Nanobody design against the FKBP-type domain of trigger factor

The target is the FKBP-type PPIase domain of trigger factor from Methylobacillus flagellatus: GDKINISLIAYIDDQEVERTDENGLDLIIGEGGRFPAFESELSGNKAGSNKVFEIAYPEDHKPEQLAGKTVRYDVTFNTVEQAKLP

The starting nanobody, numbered sequentially along its chain, is: QVQLQESGGGLVQPGGSLRLSCSASGSIRRFSVMGWYRQALGKQRELVANIWSGGLTDYIDSVKGRFTISRDNAKNMVYLQMNSLKPEDTAVYFCNAYLLINPEPGDEYDYWGQGTQVTVSS

Predicted structure:
Amino acid sequence: GDKINISLIAYIDDQEVERTDENGLDLIIGEGGRFPAFESELSGNKAGSNKVFEIAYPEDHKPEQLAGKTVRYDVTFNTVEQAKLP
Amino acid sequence: QVQLQESGGGLVQPGGSLRLSCSASGSIRRFSVMGWYRQALGKQRELVANIWSGGLTDYIDSVKGRFTISRDNAKNMVYLQMNSLKPEDTAVYFCNAYLLINPEPGDEYDYWGQGTQVTVSS
Repeated sequence: GDKINISLIAYIDDQEVERTDENGLDLIIGEGGRFPAFESELSGNKAGSNKVFEIAYPEDHKPEQLAGKTVRYDVTFNTVEQAKLP
Repeated sequence: QVQLQESGGGLVQPGGSLRLSCSASGSIRRFSVMGWYRQALGKQRELVANIWSGGLTDYIDSVKGRFTISRDNAKNMVYLQMNSLKPEDTAVYFCNAYLLINPEPGDEYDYWGQGTQVTVSS
């Protein structure tokens, strides 16, 4: 899919647990094996937009670090390059 | 390639202390979560402690108050200070590092060290 650059802050119990640096993070939608609900939230967003969402990871989630956690993500979509298909 | 290297394990008497260290090298600049897991003979590997890059910590109940996890984000280091050690803490301790979001498609998000033995003799 689409190639995006995002800025992301993640919270657990309202405490910041992750933040991208000033360069953000380059991702290709649909590649990389991310948790499906998280991947779904990254699709279909416009450059310049911001989105806040929560993912409640199941108790049996692998890898175990996220099992049973609810993570709130604050994501800014810095750039979006749509994939072109022949 | 990411490599995790543990150190600081050894033999100690009950009530003693050890400090485990783990360094992460390779292409990943900062991990979202670093932590320690342990595996005693004949048992499944279990979480001991995690620390998120923002400082949030998780401990299993059996080590709470005795073990302290810390990290140095600039050096990609994680540490486990183990005080008041008991025979039931005897295990191989594994360093673990995890990326919440991995930019590399198809790569593992979960990295493990080789393990360091901790033995608490009665």

All structures and outcomes below are model predictions, and none has been checked by experiment.

Candidate 1. The starting nanobody, our first baseline, receives Trp52→Leu and Leu56→Ser in CDR2. Both original residues rest on target Ile12 and Val17, and Trp52 also reaches target Leu66. The pair is predicted to diminish binding and is dropped. No reliable pose emerges, so new contacts cannot be read, but shrinking both side chains plausibly leaves this hydrophobic patch poorly covered.

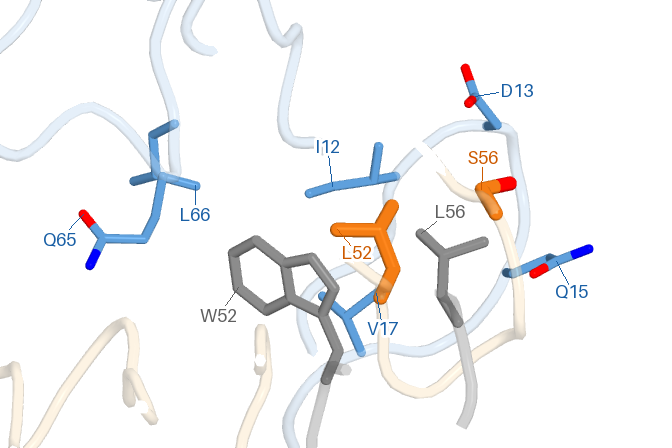
Trp52→Leu and Leu56→Ser near target Ile12, Val17 and Leu66, with old side chains in gray, new ones in orange and target residues in blue. The close-ups each come from a single predicted structure, whose polar contacts are dashed; the description keeps to bonds found in a majority of the models.

Candidate 2. Arg29→Gln and Ser32→Gln alter CDR1, where Arg29 has no lasting target contact and Ser32 hydrogen-bonds to target Glu18. Predicted binding diminishes, so the baseline stands. The model again cannot place the nanobody with confidence. Glutamine may be too long for the serine's site, though either mutation could be responsible.

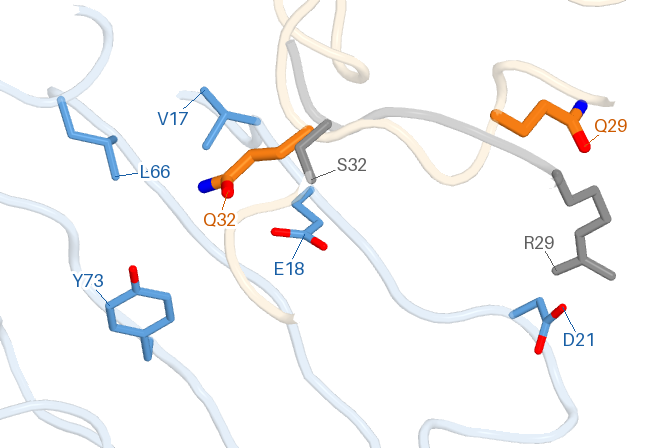
Ser32→Gln and Arg29→Gln, with target Val17, Glu18 and Asp21.

Candidate 3. Val33→Ile changes a CDR1 residue that grazes target Gln65, and Leu56→Lys replaces the leucine lying on target Ile12 and Val17. Binding is predicted to stay about the same, and neither is kept. Ile33 packs against Gln65, while Lys56 preserves the leucine's contacts. The hydrocarbon stem of a long, charged side chain can apparently stand in for leucine here.

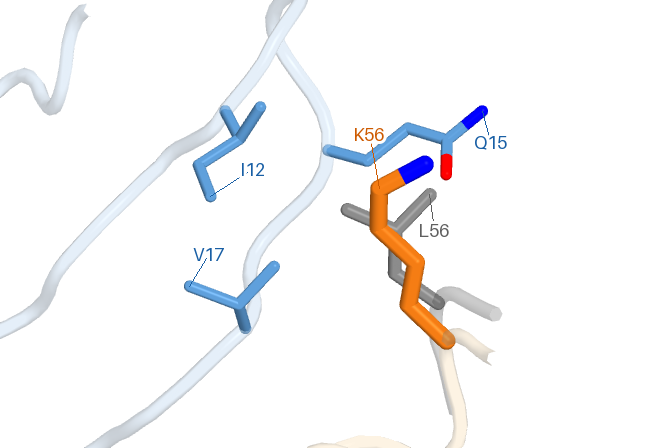
Leu56→Lys beside target Ile12, Gln15 and Val17.

Candidate 4. The mutations are Asn50→Met in CDR2 and Gly106→Phe in CDR3, whose original residues only brush target Gln65 and Gly32, respectively. The prediction is essentially unchanged binding, and the baseline stays. Met50 and Val33 now pack on target Gln65, and Phe106 on target Glu31, but binder Tyr109 loses its hydrogen bond to the Gly32 backbone. Extra contact need not bring a net gain.

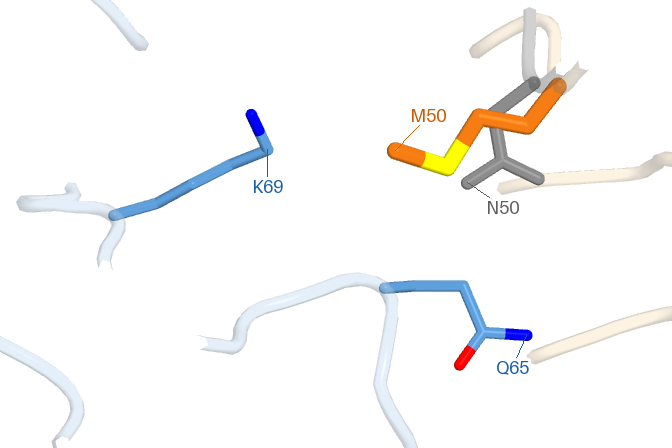
Asn50→Met with target Gln65 and Lys69.

Candidate 5. Asn102→Lys replaces a CDR3 residue in faint contact with target Leu27 and Arg34. It has little effect on predicted binding and is set aside. Lys102 packs against target Gly32 and hydrogen-bonds to its backbone, while binder Tyr109 loses its bond there. Binder Pro103 and Asp110 also let go of target Leu25 and Gln65, so the loop seems to trade some contacts for others.

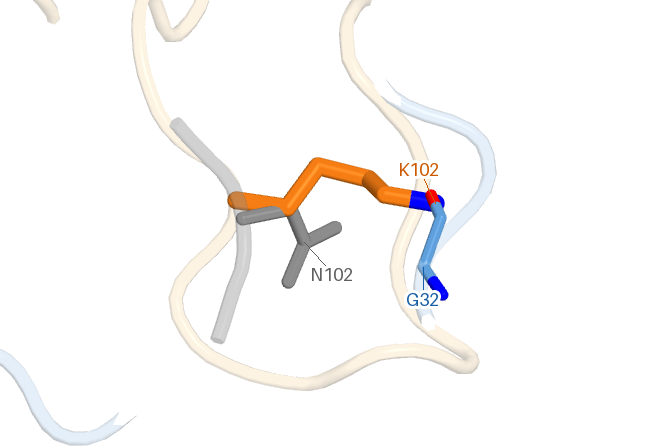
Asn102→Lys next to target Gly32.

Candidate 6. Ser32→Arg is combined with Pro103→Phe in CDR3. The serine hydrogen-bonds to target Glu18, and the proline lies against target Leu25. Together they are predicted to diminish binding, and both are discarded. No dependable pose is available to explain why. Arginine could crowd the serine's site, or losing proline's rigid ring could loosen CDR3.

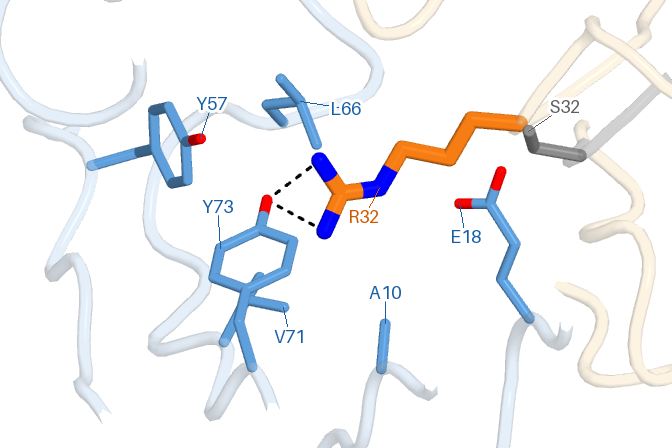
Ser32→Arg with target residues including Glu18, Leu66 and Tyr73.

Candidate 7. Asn50→Ser shortens the residue grazing target Gln65, and Tyr98→Phe removes the hydroxyl from a CDR3 ring seated on target Pro63, Gln65 and Leu66. This combination is predicted to boost binding and becomes the baseline. Phe98 keeps the ring's contacts, and Ser50 still hardly meets the target. Around them, binder Val33 and framework Leu47 pack on Gln65, and framework Tyr37 hydrogen-bonds to it, although Tyr109 and Asp110 lose their bonds to target Gly32 and Gln65. Trimming these side chains may let Gln65 settle against the framework, but their contributions cannot be separated.

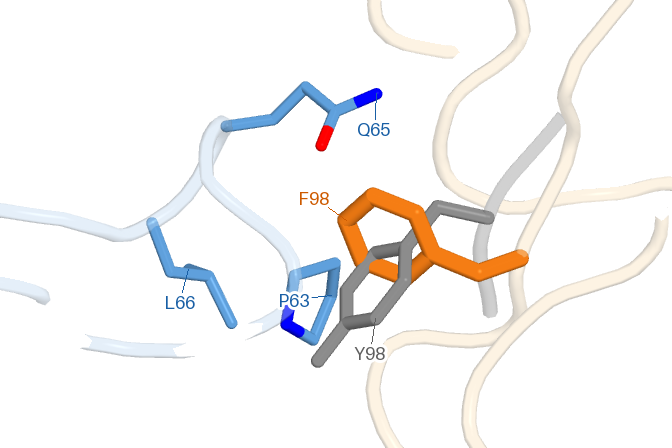
Tyr98→Phe against target Pro63, Gln65 and Leu66.

Candidate 8. Next come Ser53→Val and Leu56→Phe in CDR2. Ser53 hydrogen-bonds to the backbone of target Val17, and Leu56 touches target Ile12, Gln15 and Val17. Diminished binding is predicted, and the baseline is retained. Phe56 covers the same residues, whereas Val53 merely packs on target Glu18, and binder Arg30 loses its bond to the backbone of target Arg19. A likely cost is that valine has no hydroxyl to offer the target's strand.

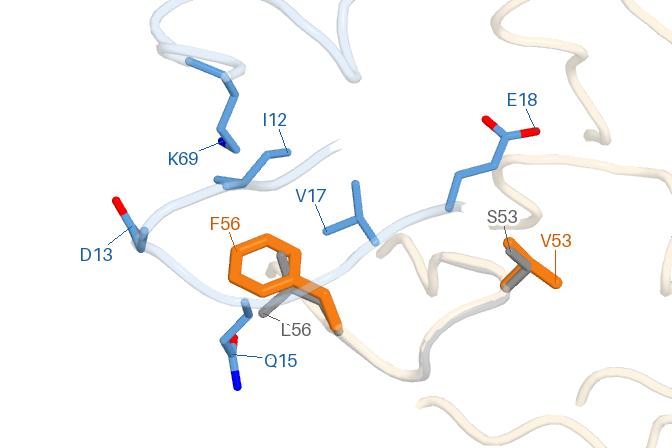
Leu56→Phe and Ser53→Val, with target Ile12, Gln15, Val17 and Glu18.

Candidate 9. Gly54→Asp accompanies Leu56→Ile. Gly54, in CDR2, makes a backbone-to-backbone hydrogen bond with target Val17, and Leu56 sits on target Ile12, Gln15 and Val17. The pair is predicted to diminish binding sharply and is rejected. The pose is too uncertain to inspect. A side chain at 54 may disturb a turn suited to glycine, and aspartate would bring negative charge near target Glu16.

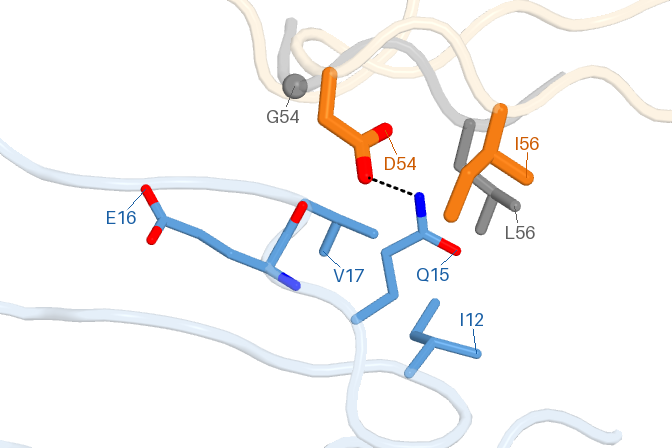
Gly54→Asp and Leu56→Ile near target Ile12, Gln15, Glu16 and Val17.

Candidate 10. Gly54→Asn is paired with Pro103→Leu, replacing the backbone partner of target Val17 and the residue resting on target Leu25. Binding is expected to diminish, so neither carries forward. Leu103 still meets Leu25, but Asn54 packs on Val17 without the backbone bond. Binder Leu56 loses contact with Val17, and Asn102 loses its backbone bond to target Arg34. Even a neutral side chain at 54 may upset the pairing, though the proline change could share the blame.

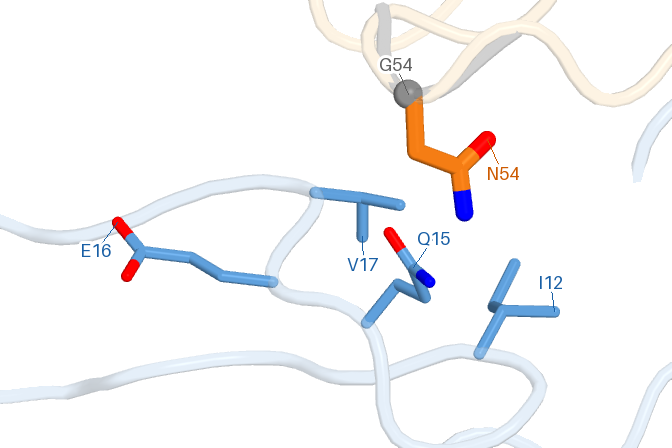
Gly54→Asn near target Glu16 and Val17, with the old binder overlaid on the new pose.

Candidate 11. Trp52→Phe and Leu56→Arg revisit the residues covering target Ile12 and Val17, with Trp52 also on target Leu66 and Leu56 on target Gln15. The model predicts a boost in binding, and this becomes the baseline. Phe52 retains the tryptophan's contacts. Arg56 retains the leucine's and adds a salt bridge to target Asp13, while binder Ser50 now packs on target Gln65. Arginine plausibly suits a hydrophobic patch with an acidic rim, laying its stem on one and its charge on the other, although its effect is not isolated from that of Phe52.

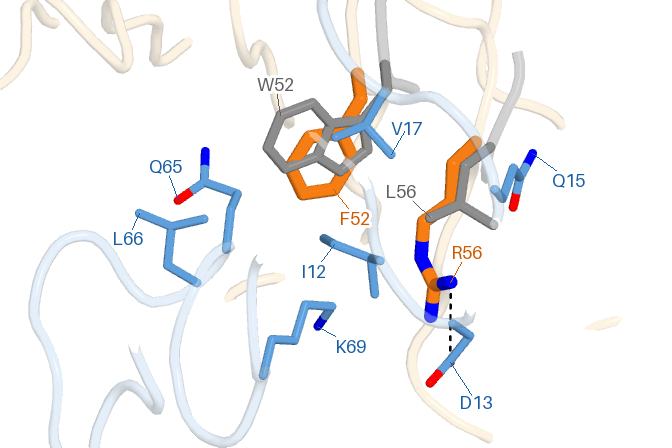
Trp52→Phe and Leu56→Arg, with target Ile12, Asp13, Gln15, Val17 and Leu66.

Candidate 12. Phe98→Glu replaces the ring that now contacts target Phe35, Pro63, Gln65 and Leu66. This mutation alone is predicted to diminish binding greatly, and Phe98 stays. Glu98 touches only Pro63, and binder Arg30 loses its salt bridge to target Glu18. The likely lesson is that a carboxylate neither fills this largely nonpolar site nor tolerates being shielded from water.

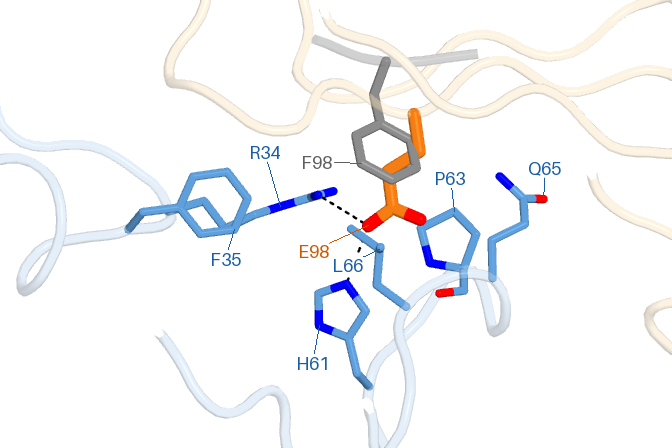
Phe98→Glu among target Phe35, Pro63, Gln65 and Leu66.

Candidate 13. Ser32→Arg returns, this time with Gly54→Ser. In this baseline Ser32 lightly touches target Val17 and Glu18, and Gly54 pairs with the Val17 backbone. Predicted binding is much diminished, and the pair is dropped. Arg32 forms a salt bridge with Glu18, but binder Arg30 loses its own, and Ser53 loses its hydrogen bond to that glutamate. Ser54 packs on Val17 and bonds to the backbone of target Glu16 in place of the original pairing. The new interactions appear to displace better ones.

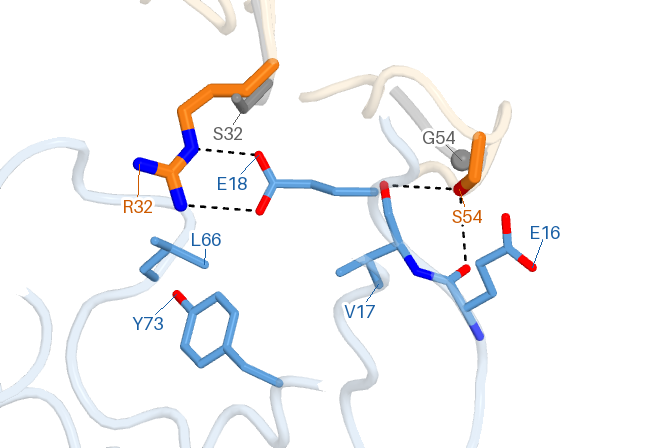
Ser32→Arg and Gly54→Ser beside target Glu16, Val17 and Glu18.

Candidate 14. Arg56→Leu and Phe98→Tyr restore two starting residues. Arg56 lies across target Ile12, Gln15 and Val17 and bridges to Asp13, while Phe98 contacts target Phe35, Pro63, Gln65 and Leu66. A steep fall in binding is predicted, so the baseline holds. Leu56 keeps only Ile12 and Val17. Tyr98 hydrogen-bonds to Gln65 but leaves Phe35 and Leu66, and binder Tyr37 loses its hold on Gln65. Both the missing salt bridge and a hydroxyl competing for Gln65 may contribute.

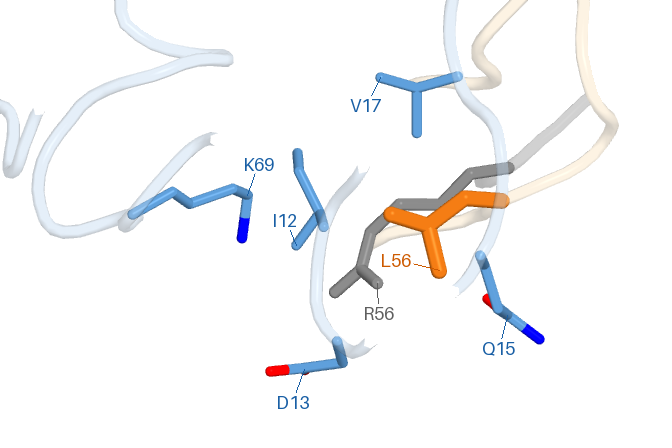
Arg56→Leu with target Ile12, Asp13, Gln15 and Val17.

Candidate 15. Gly55→Ala adds a methyl group to a CDR2 residue that skims target Gln15. Predicted binding hardly moves, and glycine is kept. Ala55 makes no persistent target contact, though binder Arg56 gains a hydrogen bond to Gln15. The methyl is probably tolerated because it lies clear of the interface.

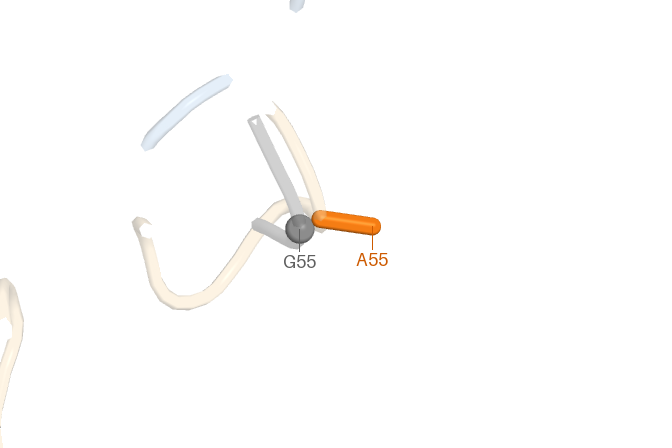
Gly55→Ala, with no target residue near enough to be drawn.

Candidate 16. Phe52→Tyr and Ser53→Thr each enlarge a CDR2 residue slightly. Phe52 packs on target Ile12, Val17 and Leu66, and Ser53 hydrogen-bonds to target Glu18 and the Val17 backbone. These mutations are predicted to diminish binding substantially and are not adopted. Tyr52 bonds to the backbone of target Gln65 but leaves Leu66, and Thr53 scarcely reaches the serine's partners. Binder Gly54 also loses its pairing with Val17, and Arg30 its salt bridge to Glu18. Either the added hydroxyl or threonine's branch may push the loop off the strand.

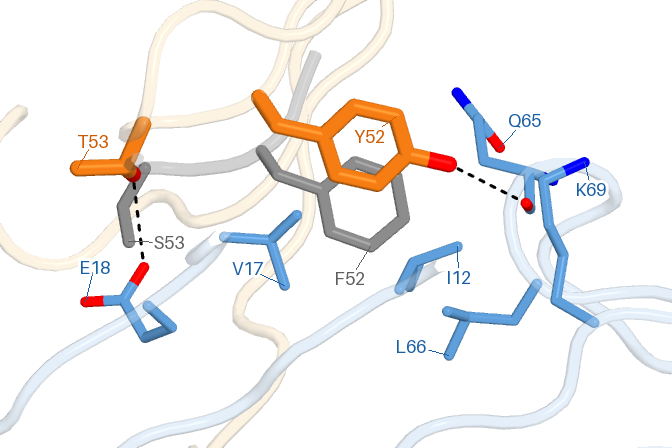
Phe52→Tyr and Ser53→Thr, with target Ile12, Val17, Glu18, Gln65 and Leu66.

Candidate 17. Tyr109→Ser removes a CDR3 ring that lies along target Gly33, Arg34 and Phe35 and hydrogen-bonds to the Arg34 backbone. The mutation is predicted to boost binding and joins the baseline. Ser109 has no stable target contact, while binder Leu100 regains its packing on target Tyr73. The contacts do not readily explain the gain, though losing the bulky ring may let CDR3 seat better.

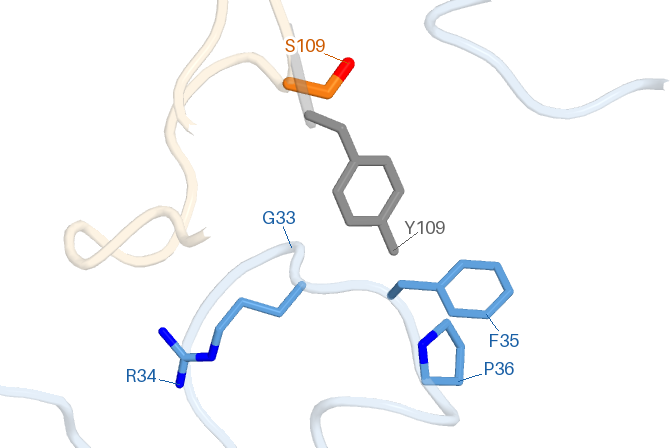
Tyr109→Ser near target Gly33, Arg34, Phe35 and Pro36.

Candidate 17 is the best design overall, carrying Asn50→Ser, Trp52→Phe, Leu56→Arg, Tyr98→Phe and Tyr109→Ser. Its interface is modelled with confidence, and it is predicted to bind far better than the starting nanobody.

Its sequence is: QVQLQESGGGLVQPGGSLRLSCSASGSIRRFSVMGWYRQALGKQRELVASIFSGGRTDYIDSVKGRFTISRDNAKNMVYLQMNSLKPEDTAVYFCNAFLLINPEPGDESDYWGQGTQVTVSS

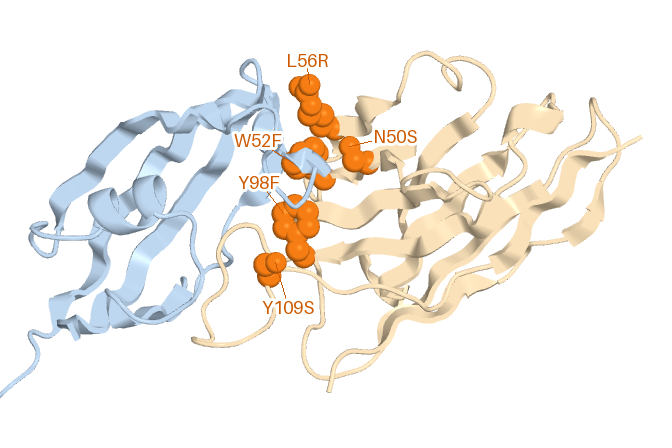
The final complex, with the target in pale blue, the binder in pale orange and side chains that differ from the start as orange spheres.

What does this target want from a binder? The predictions favor nonpolar rings at binder positions 52 and 98, with phenylalanine covering target Ile12, Val17 and Leu66 from one side and Pro63, Gln65 and Leu66 from the other. They favor arginine at 56, long enough to cross the patch and reach target Asp13. Along the strand bearing target Val17 and Glu18, they favor small residues: Ser32, Ser53 and Gly54, with Arg30 supplying the salt bridge. Serine also suits position 50, where target Gln65 meets the framework, and position 109, which needs no target contact.

The modelled interface also rests on binder Leu100 against target Leu66 and Tyr73, Ile101 against target Leu8, Leu25, Leu27 and Phe38, and Asp58 paired with target Lys69, although these positions are never varied. The predictions argue most directly against glutamate at 98. From paired mutations, they also caution against longer side chains at 32, branching at 53, any side chain at 54, replacing Pro103, and returning to tyrosine at 98 or introducing it at 52.